Scientist: The target is an HTH marR-type domain-containing protein: MSRTQDELGLLLSRTYLSLKRETSRMLQEFELTPEQFSLIAELDKQDNITQKELADLTEREQTTVTKIVDKLVKKGLVTRGHDPHDRRAIRLQITAEGRELVKDIKPKIEEIENHAYIGFQRKDIELLHTLIRKLHQNLQ

The starting minibinder is: PDLREVAYLRQMLRIVRGYEAELKRMLAKAKADDDDEDARESAGLLAIFQYYIRRYQRRLRRALAQ

Structure prediction before any mutation:
Amino acid sequence: MSRTQDELGLLLSRTYLSLKRETSRMLQEFELTPEQFSLIAELDKQDNITQKELADLTEREQTTVTKIVDKLVKKGLVTRGHDPHDRRAIRLQITAEGRELVKDIKPKIEEIENHAYIGFQRKDIELLHTLIRKLHQNLQ
Amino acid sequence: PDLREVAYLRQMLRIVRGYEAELKRMLAKAKADDDDEDARESAGLLAIFQYYIRRYQRRLRRALAQ
């Protein structure tokens, strides 16, 4: 009981590092970091948004998002443009190249997830998600 | 001394020190790549694992003293 509670933070950290290592290794083929991919994946889902909106959606600070977007713009995966109805608003748009990378990467993410859940029943996966959401919410 | 507890703590120290070494490499790479977000994350995780290393070391010393 106390040993299990004392080790939860370590277990979560080890699990996260294992997943990040597998994801980072796969993304190296596409010359992306996990952080860069997360931003273009969000833009593929919801395009033409501000850096503030992207920061809120990804739970990141705006300064961090700005630095990542700068790298994505240099790679030709994202563009910055002015809102045609408000020239002071800067909106981010994913490029065709960016959408193609998201399309190619998504099935590889699914493969990593399927491997992580080997031996799980569907009900166990659903329970795990519920419990981790609750833990995350309690820590807010 | 409780030999099961000593063996468990020694195994946990080996595991956690392995992650500490990996995190030190990740931090050095993030700094070399000028990746501030990854550097900050790796440093925070490194501190967590170093806390557990010290905690397991204390528990091991206590267990060996019995």
């Amino acid at each position: 009981m106390s040993r299990t509670q004392d080790e939860l933070g370590l277990l979560l950290s080890r699990t996260y590092l294992s997943l990040k290592r597998e994801t980072s290794r796969m993304l190296q083929e596409f010359e992306l970091t996990p952080e860069q991919f997360s931003l273009i994946a969000e833009l593929d889902k919801q395009d033409n948004i501000t850096q503030k909106e992207l920061a809120d959606l990804t739970e990141r600070e705006q300064t961090t998002v700005t630095k990542i977007v700068d790298k994505l713009v240099k790679k030709g995966l994202v563009t910055r443009g002015h809102d045609p109805h408000d020239r002071r608003a800067i909106r981010l748009q994913i490029t065709a190249e960016g959408r193609e990378l998201v399309k190619d990467i998504k099935p590889k993410i699914e493969e990593i997830e399927n491997h992580a859940y080997i031996g799980f029943q569907r009900k166990d996966i659903e329970l795990l998600h519920t419990l981790i959401r609750k833990l995350h919410q309690n820590l807010q | 001394p409780d030999l099961r507890e000593v063996a468990y703590l020694r195994q946990m120290l080996r595991i956690v020190r392995g992650y500490e070494a990996e995190l030190k490499r990740m931090l050095a790479k993030a700094k070399a790549d000028d990746d501030d977000e990854d550097a900050r994350e790796s440093a925070g995780l490194l501190a967590i694992f170093q806390y557990y290393i010290r905690r397991y070391q204390r528990r091991l010393r206590r267990a060996l003293a019995q």

Colleague: All structures and binding changes here are computed predictions, not observations.

Scientist: Binder R55 packs against target D6 and forms a salt bridge with it. Does R55Y weaken or strengthen binding?

Colleague: Neither; predicted binding is steady. Tyrosine only grazes target E7, so the bridge seems dispensable. The starting design remains the current lead.

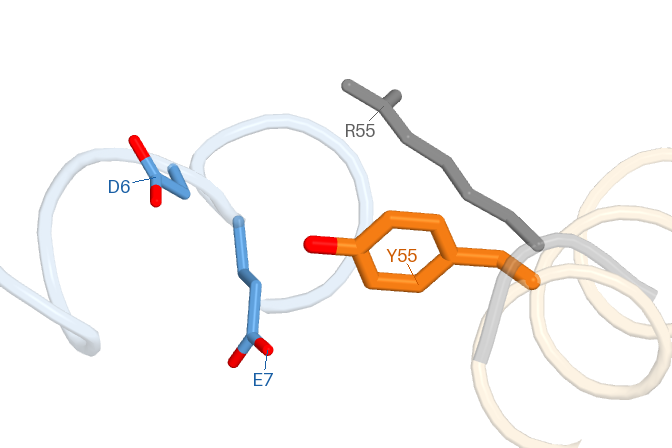
R55Y near target D6 and E7, with the old side chain gray, the new one orange and target residues blue. Each close-up shows one of several predicted models, with close polar atoms joined by dashes; the text follows the consensus of the predictions, so the two can differ.

Scientist: Binder F49 rests against target L10, S13, R14 and L17. What is the net effect of F49M?

Colleague: Essentially none is predicted, and F49 stays. Methionine keeps only the contact with target L10, suggesting that a flexible hydrophobic side chain suffices.

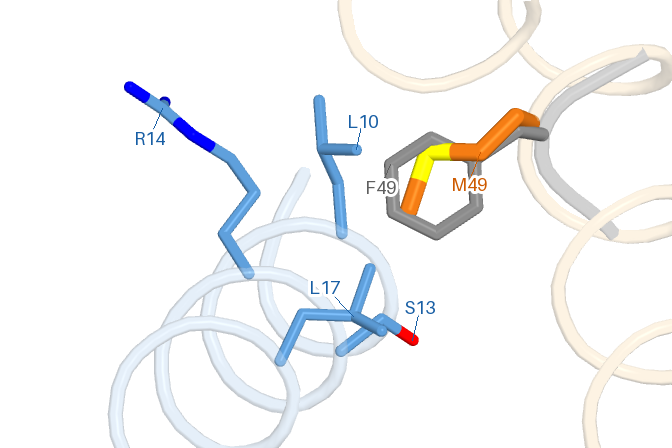
F49M beside target L10, S13, R14 and L17.

Scientist: At that same site, does F49W reduce binding?

Colleague: Yes, predicted binding falls sharply. The mutant cannot be placed reliably on the target; perhaps tryptophan is too bulky where phenylalanine and methionine fit.

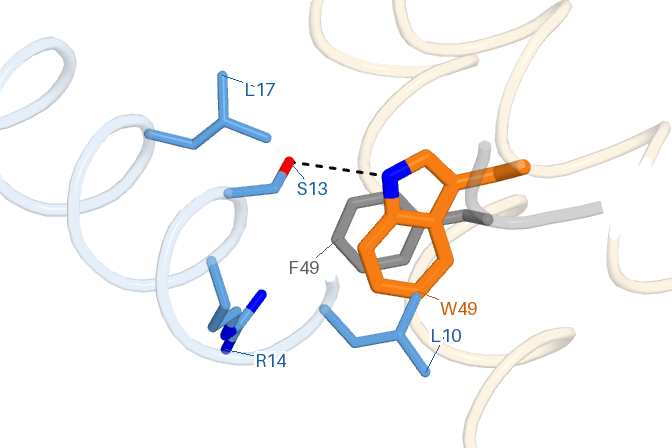
F49W beside target L10, S13, R14 and L17.

Scientist: Binder D36 and R55 form salt bridges with target K67 and D6, respectively. Is D36E with R55E likely to strengthen binding?

Colleague: No, it is predicted to weaken it. Binder E36 keeps its bridge, while E55 has no lasting contact. Repulsion from target D6 could explain why glutamate might hurt where tyrosine doesn't, but neither substitution is tested alone.

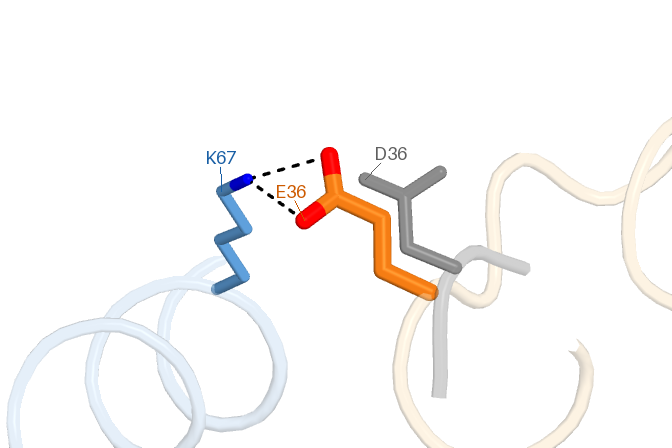
D36E beside target K67.

Scientist: Binder Y19, in helix 1, lies against target R14 and L17, and loop residue D35 sits near the like-charged target E35. Does the Y19D, D35E mutant hold on as well as before?

Colleague: Yes, and even better in the model, becoming the current lead. Binder D19 forms a salt bridge with target R14 and still touches L17. The new loop glutamate touches target T33, hydrogen-bonds to Q36 and pairs with K71. Better charge matching at either site may explain the gain.

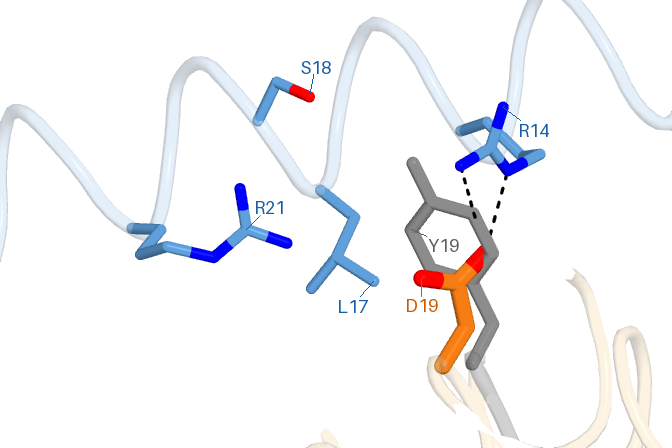
Y19D among target R14, L17, S18 and R21.

Scientist: Binder Y56 touches target E7 and L10, hydrogen-bonding to E7. Would you expect Y56F to loosen the hold?

Colleague: No, the predicted hold is about the same. Phenylalanine retains only target L10, so the hydroxyl appears to add little. Y56 stays.

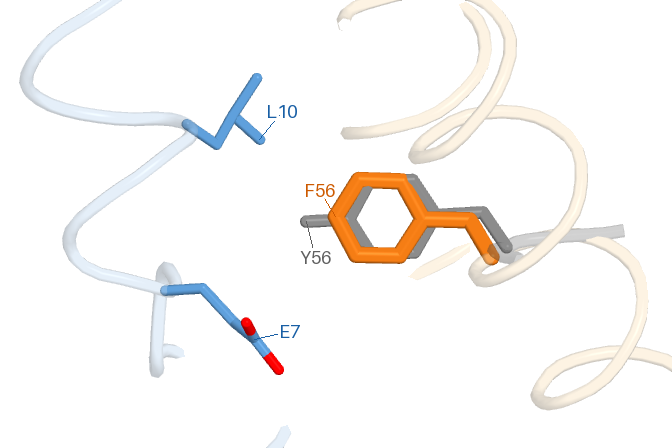
Y56F beside target E7 and L10.

Scientist: Binder E22 packs against target R21 in a salt bridge. Does E22T weaken or strengthen binding?

Colleague: Neither, by prediction, so E22 stays. Threonine still touches target R21, suggesting the charge pairing is optional.

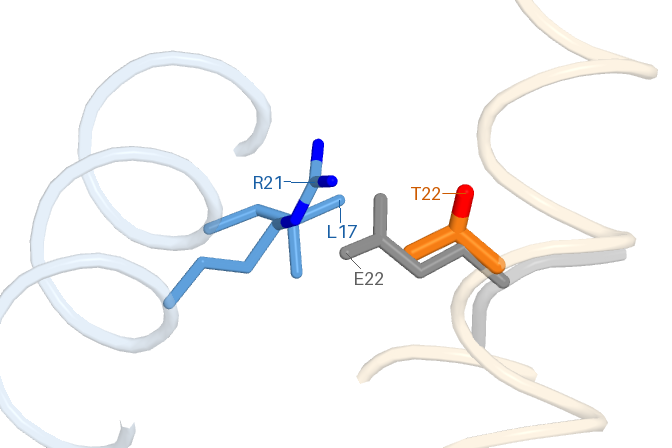
E22T beside target L17 and R21.

Scientist: In the current lead, binder R55 still bridges to target D6. What is the net effect of R55Y now?

Colleague: Again, no net effect is predicted, and R55 stays. Tyrosine merely brushes target D6, another sign that this bridge contributes little.

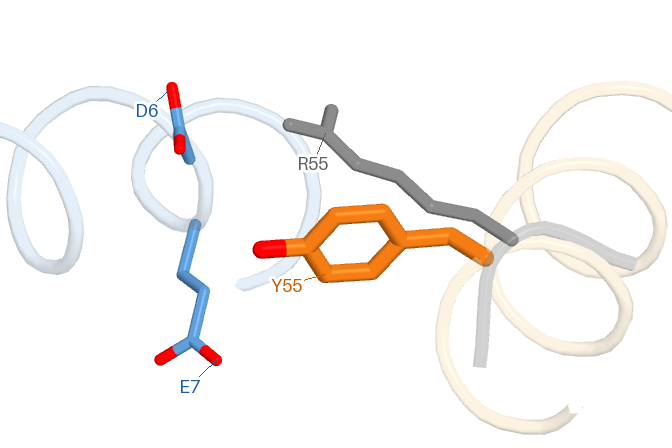
R55Y near target D6 and E7.

Scientist: Binder I48, in helix 2, scarcely reaches target S13. Does I48N reduce binding?

Colleague: No, it increases predicted binding, and this mutant becomes the current lead. Asparagine hydrogen-bonds to target S13, and binder L45 gains contact with target K20. An amide probably suits the serine hydroxyl better than a hydrocarbon does.

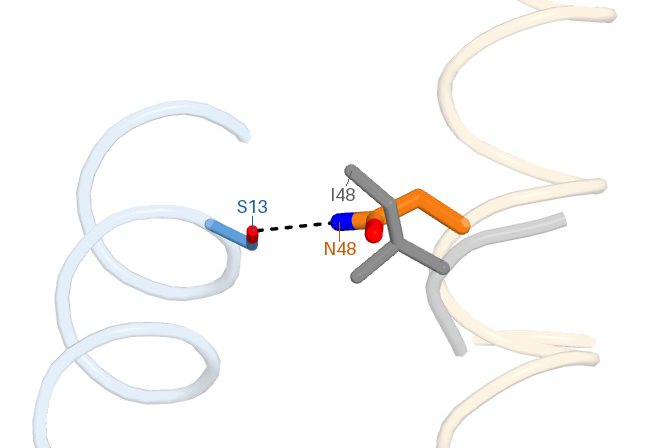
I48N beside target S13.

Scientist: Binder E41 hydrogen-bonds to target Y16 and bridges to K20, but lies near target E35. Is E41K likely to strengthen binding?

Colleague: No, it is predicted to be neutral, so E41 stays. Lysine pairs with target E35 but approaches the positive R60, apparently exchanging one mix of attraction and repulsion for another.

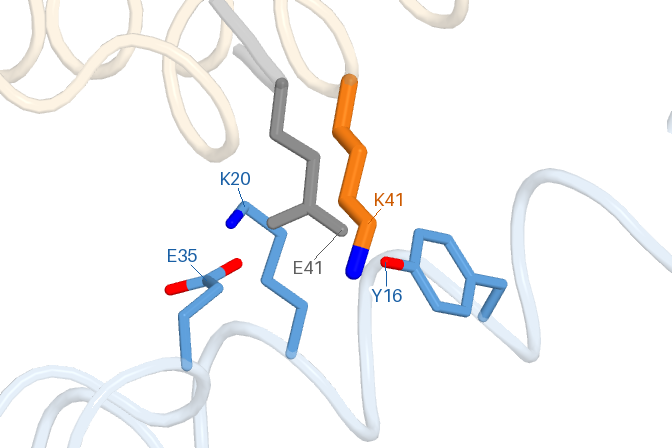
E41K among target Y16, K20 and E35.

Scientist: Binder K29 grazes target Q28. Binder E37 touches target E35, T64 and I68 and bridges to R60. Does the K29A, E37D mutant hold on as well?

Colleague: No, it holds less well in the model. Alanine makes no stable contact. Aspartate keeps the bridge but loses target T64 and I68. Its shorter reach may matter, though either substitution could be responsible.

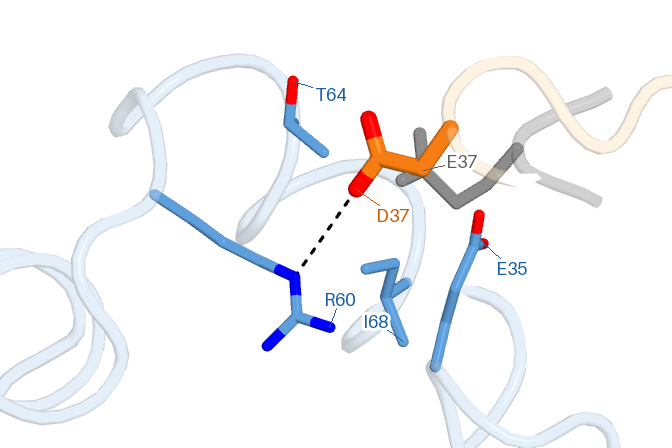
E37D among target E35, R60, T64 and I68.

Scientist: Binder D19 bridges to target R14 and touches L17, while binder R40 skims target T64. Would you expect D19T with R40P to loosen the hold?

Colleague: Yes, the predicted hold loosens greatly. Threonine hydrogen-bonds to target R14 in place of the salt bridge, proline has no lasting contact, and binder E35 loses target Q36 and K71. Proline may distort helix 2, but the lost charge could also contribute.

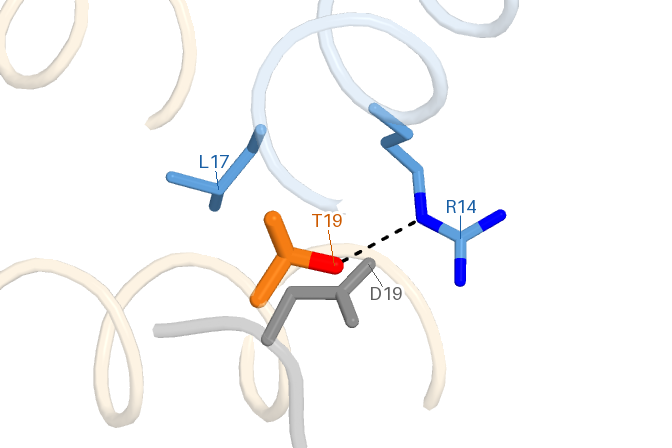
D19T beside target R14 and L17.

Scientist: In helix 1, binder I15 touches target R14, and binder M26 touches target L17 and K20. Does I15Y with M26Q weaken or strengthen binding?

Colleague: It weakens predicted binding severely. Tyrosine hardly meets target R14, while glutamine hydrogen-bonds to K20 and leaves L17. Lost hydrophobic packing at either position is a plausible cause.

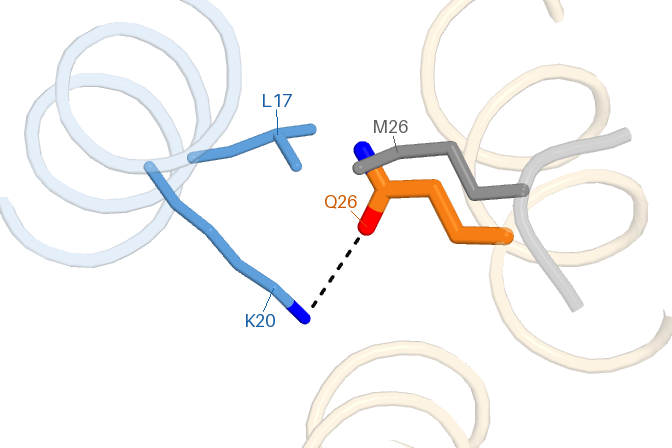
M26Q beside target L17 and K20.

Scientist: What is the net effect of changing only that methionine, with M26E?

Colleague: A net loss in predicted binding. Glutamate bridges to target R21 but gives up L17 and K20. The new charge pair apparently cannot replace methionine's packing.

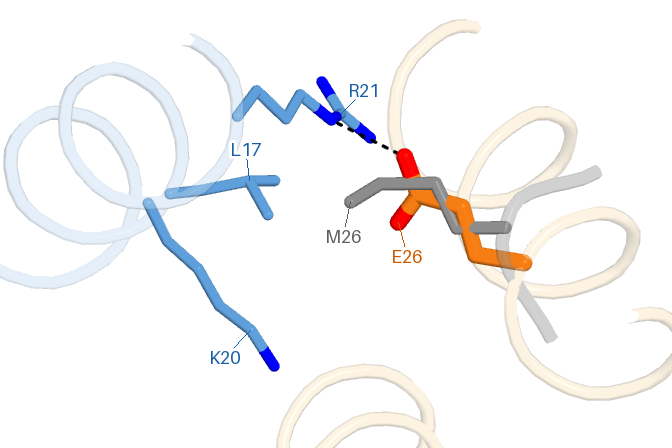
M26E among target L17, K20 and R21.

Scientist: Binder E35 contacts target T33, Q36 and K71, and binder L45 rests on target Y16 and K20. Does E35G with L45M reduce binding?

Colleague: No, predicted binding increases, making this the current lead. Methionine adds target L17 to leucine's contacts. Glycine touches little, but binder D36 and E37 gain backbone hydrogen bonds to target E35. Methionine's reach, a more flexible loop, or both may help.

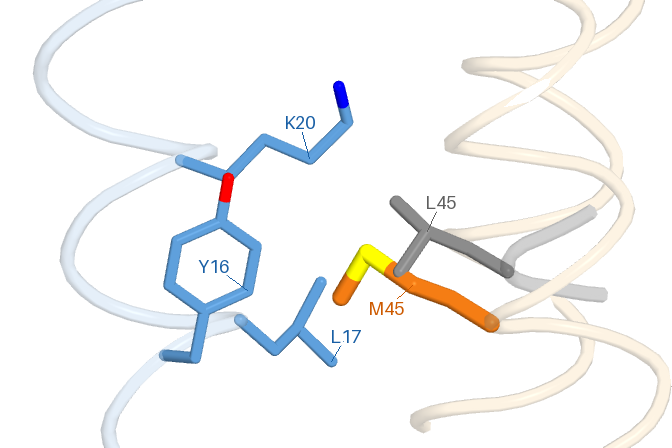
L45M among target Y16, L17 and K20.

Scientist: Binder G35 now brushes target T33 and E35, while binder M45 spans target Y16, L17 and K20. Is G35D with M45L likely to strengthen binding?

Colleague: No, weaker binding is predicted. Leucine loses target L17, aspartate hydrogen-bonds to target T33 but sits near the acidic E35, and both new backbone bonds disappear. Packing and loop shape may each suffer.

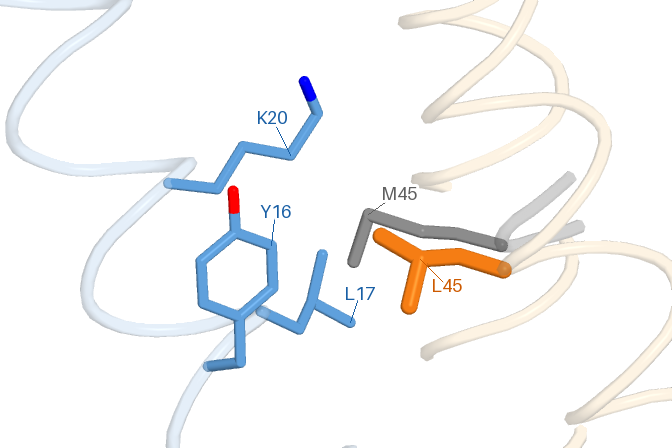
M45L among target Y16, L17 and K20.

Scientist: Binder E22 pairs with target R21, and binder G35 makes only those light contacts. Does the E22L, G35L mutant hold on as well?

Colleague: No, its modelled hold is weaker. Binder L22 meets target L17 and R21, and binder L35 meets target K67 and I68, but binder V16, M26 and K29 each lose a contact. Since E22T is tolerated, I suspect the loop substitution, though it isn't isolated.

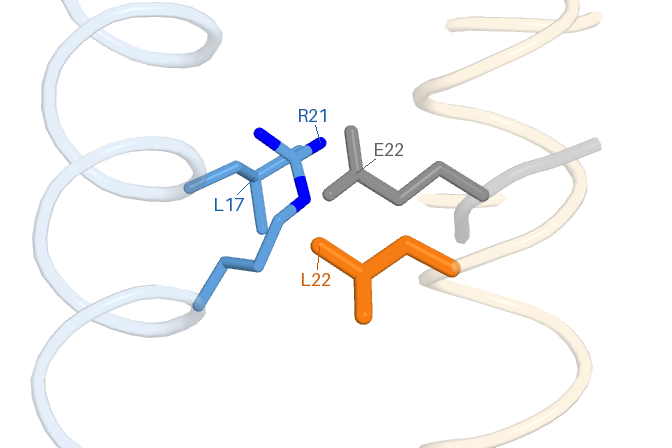
E22L beside target L17 and R21.

Scientist: Binder E41 engages target Y16 and K20. Binder Y52 lies on target G9 and L10, hydrogen-bonding to the L10 backbone. Would you expect E41W with Y52Q to loosen the hold?

Colleague: Yes, a large loss is predicted. Tryptophan covers target Y16, L17 and K20, binder M45 loses all three, and glutamine finds no steady partner. Displacing methionine, removing the tyrosine ring, or both could be to blame.

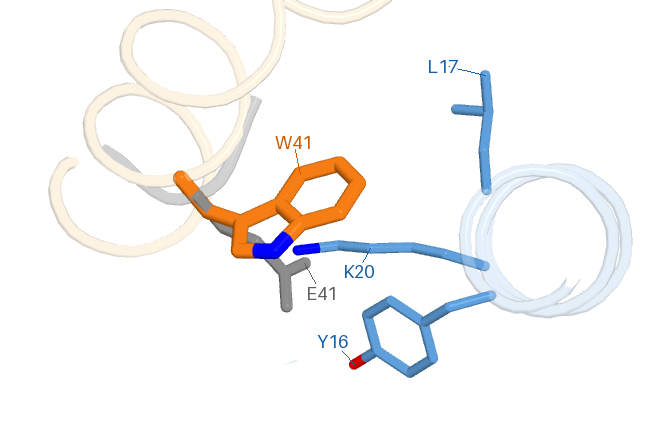
E41W among target Y16, L17 and K20.

Scientist: Which design is best overall?

Colleague: The one carrying Y19D, D35G, L45M and I48N. It has a confidently modelled interface and is predicted to bind far better than the start: PDLREVAYLRQMLRIVRGDEAELKRMLAKAKADDGDEDARESAGMLANFQYYIRRYQRRLRRALAQ

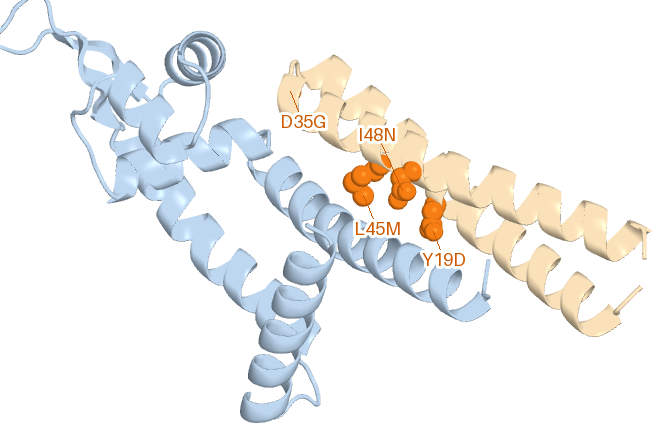
The final complex, with the target pale blue, the binder pale orange and side chains that differ from the start as orange spheres.

Scientist: What does this target want from a binder?

Colleague: The predictions favor hydrophobic packing along the target helix bearing L10, Y16, L17 and K20, supplied by binder M26, M45, F49 and Y52, with methionine also tolerated at 49. Around that core, they favor asparagine at binder position 48 to hydrogen-bond with target S13. Aspartate at 19, facing target R14, and glycine at loop position 35 also look useful, though these and M45 arrive only in paired substitutions. Binder positions 22, 41, 55 and 56 each tolerate at least one replacement.

The predictions argue against tryptophan at 49 and glutamate at 26. With less certainty about individual causes, they also disfavor proline in helix 2, an acid facing target D6, bulk at 41 that crowds binder M45, and losing the aromatic ring at 52.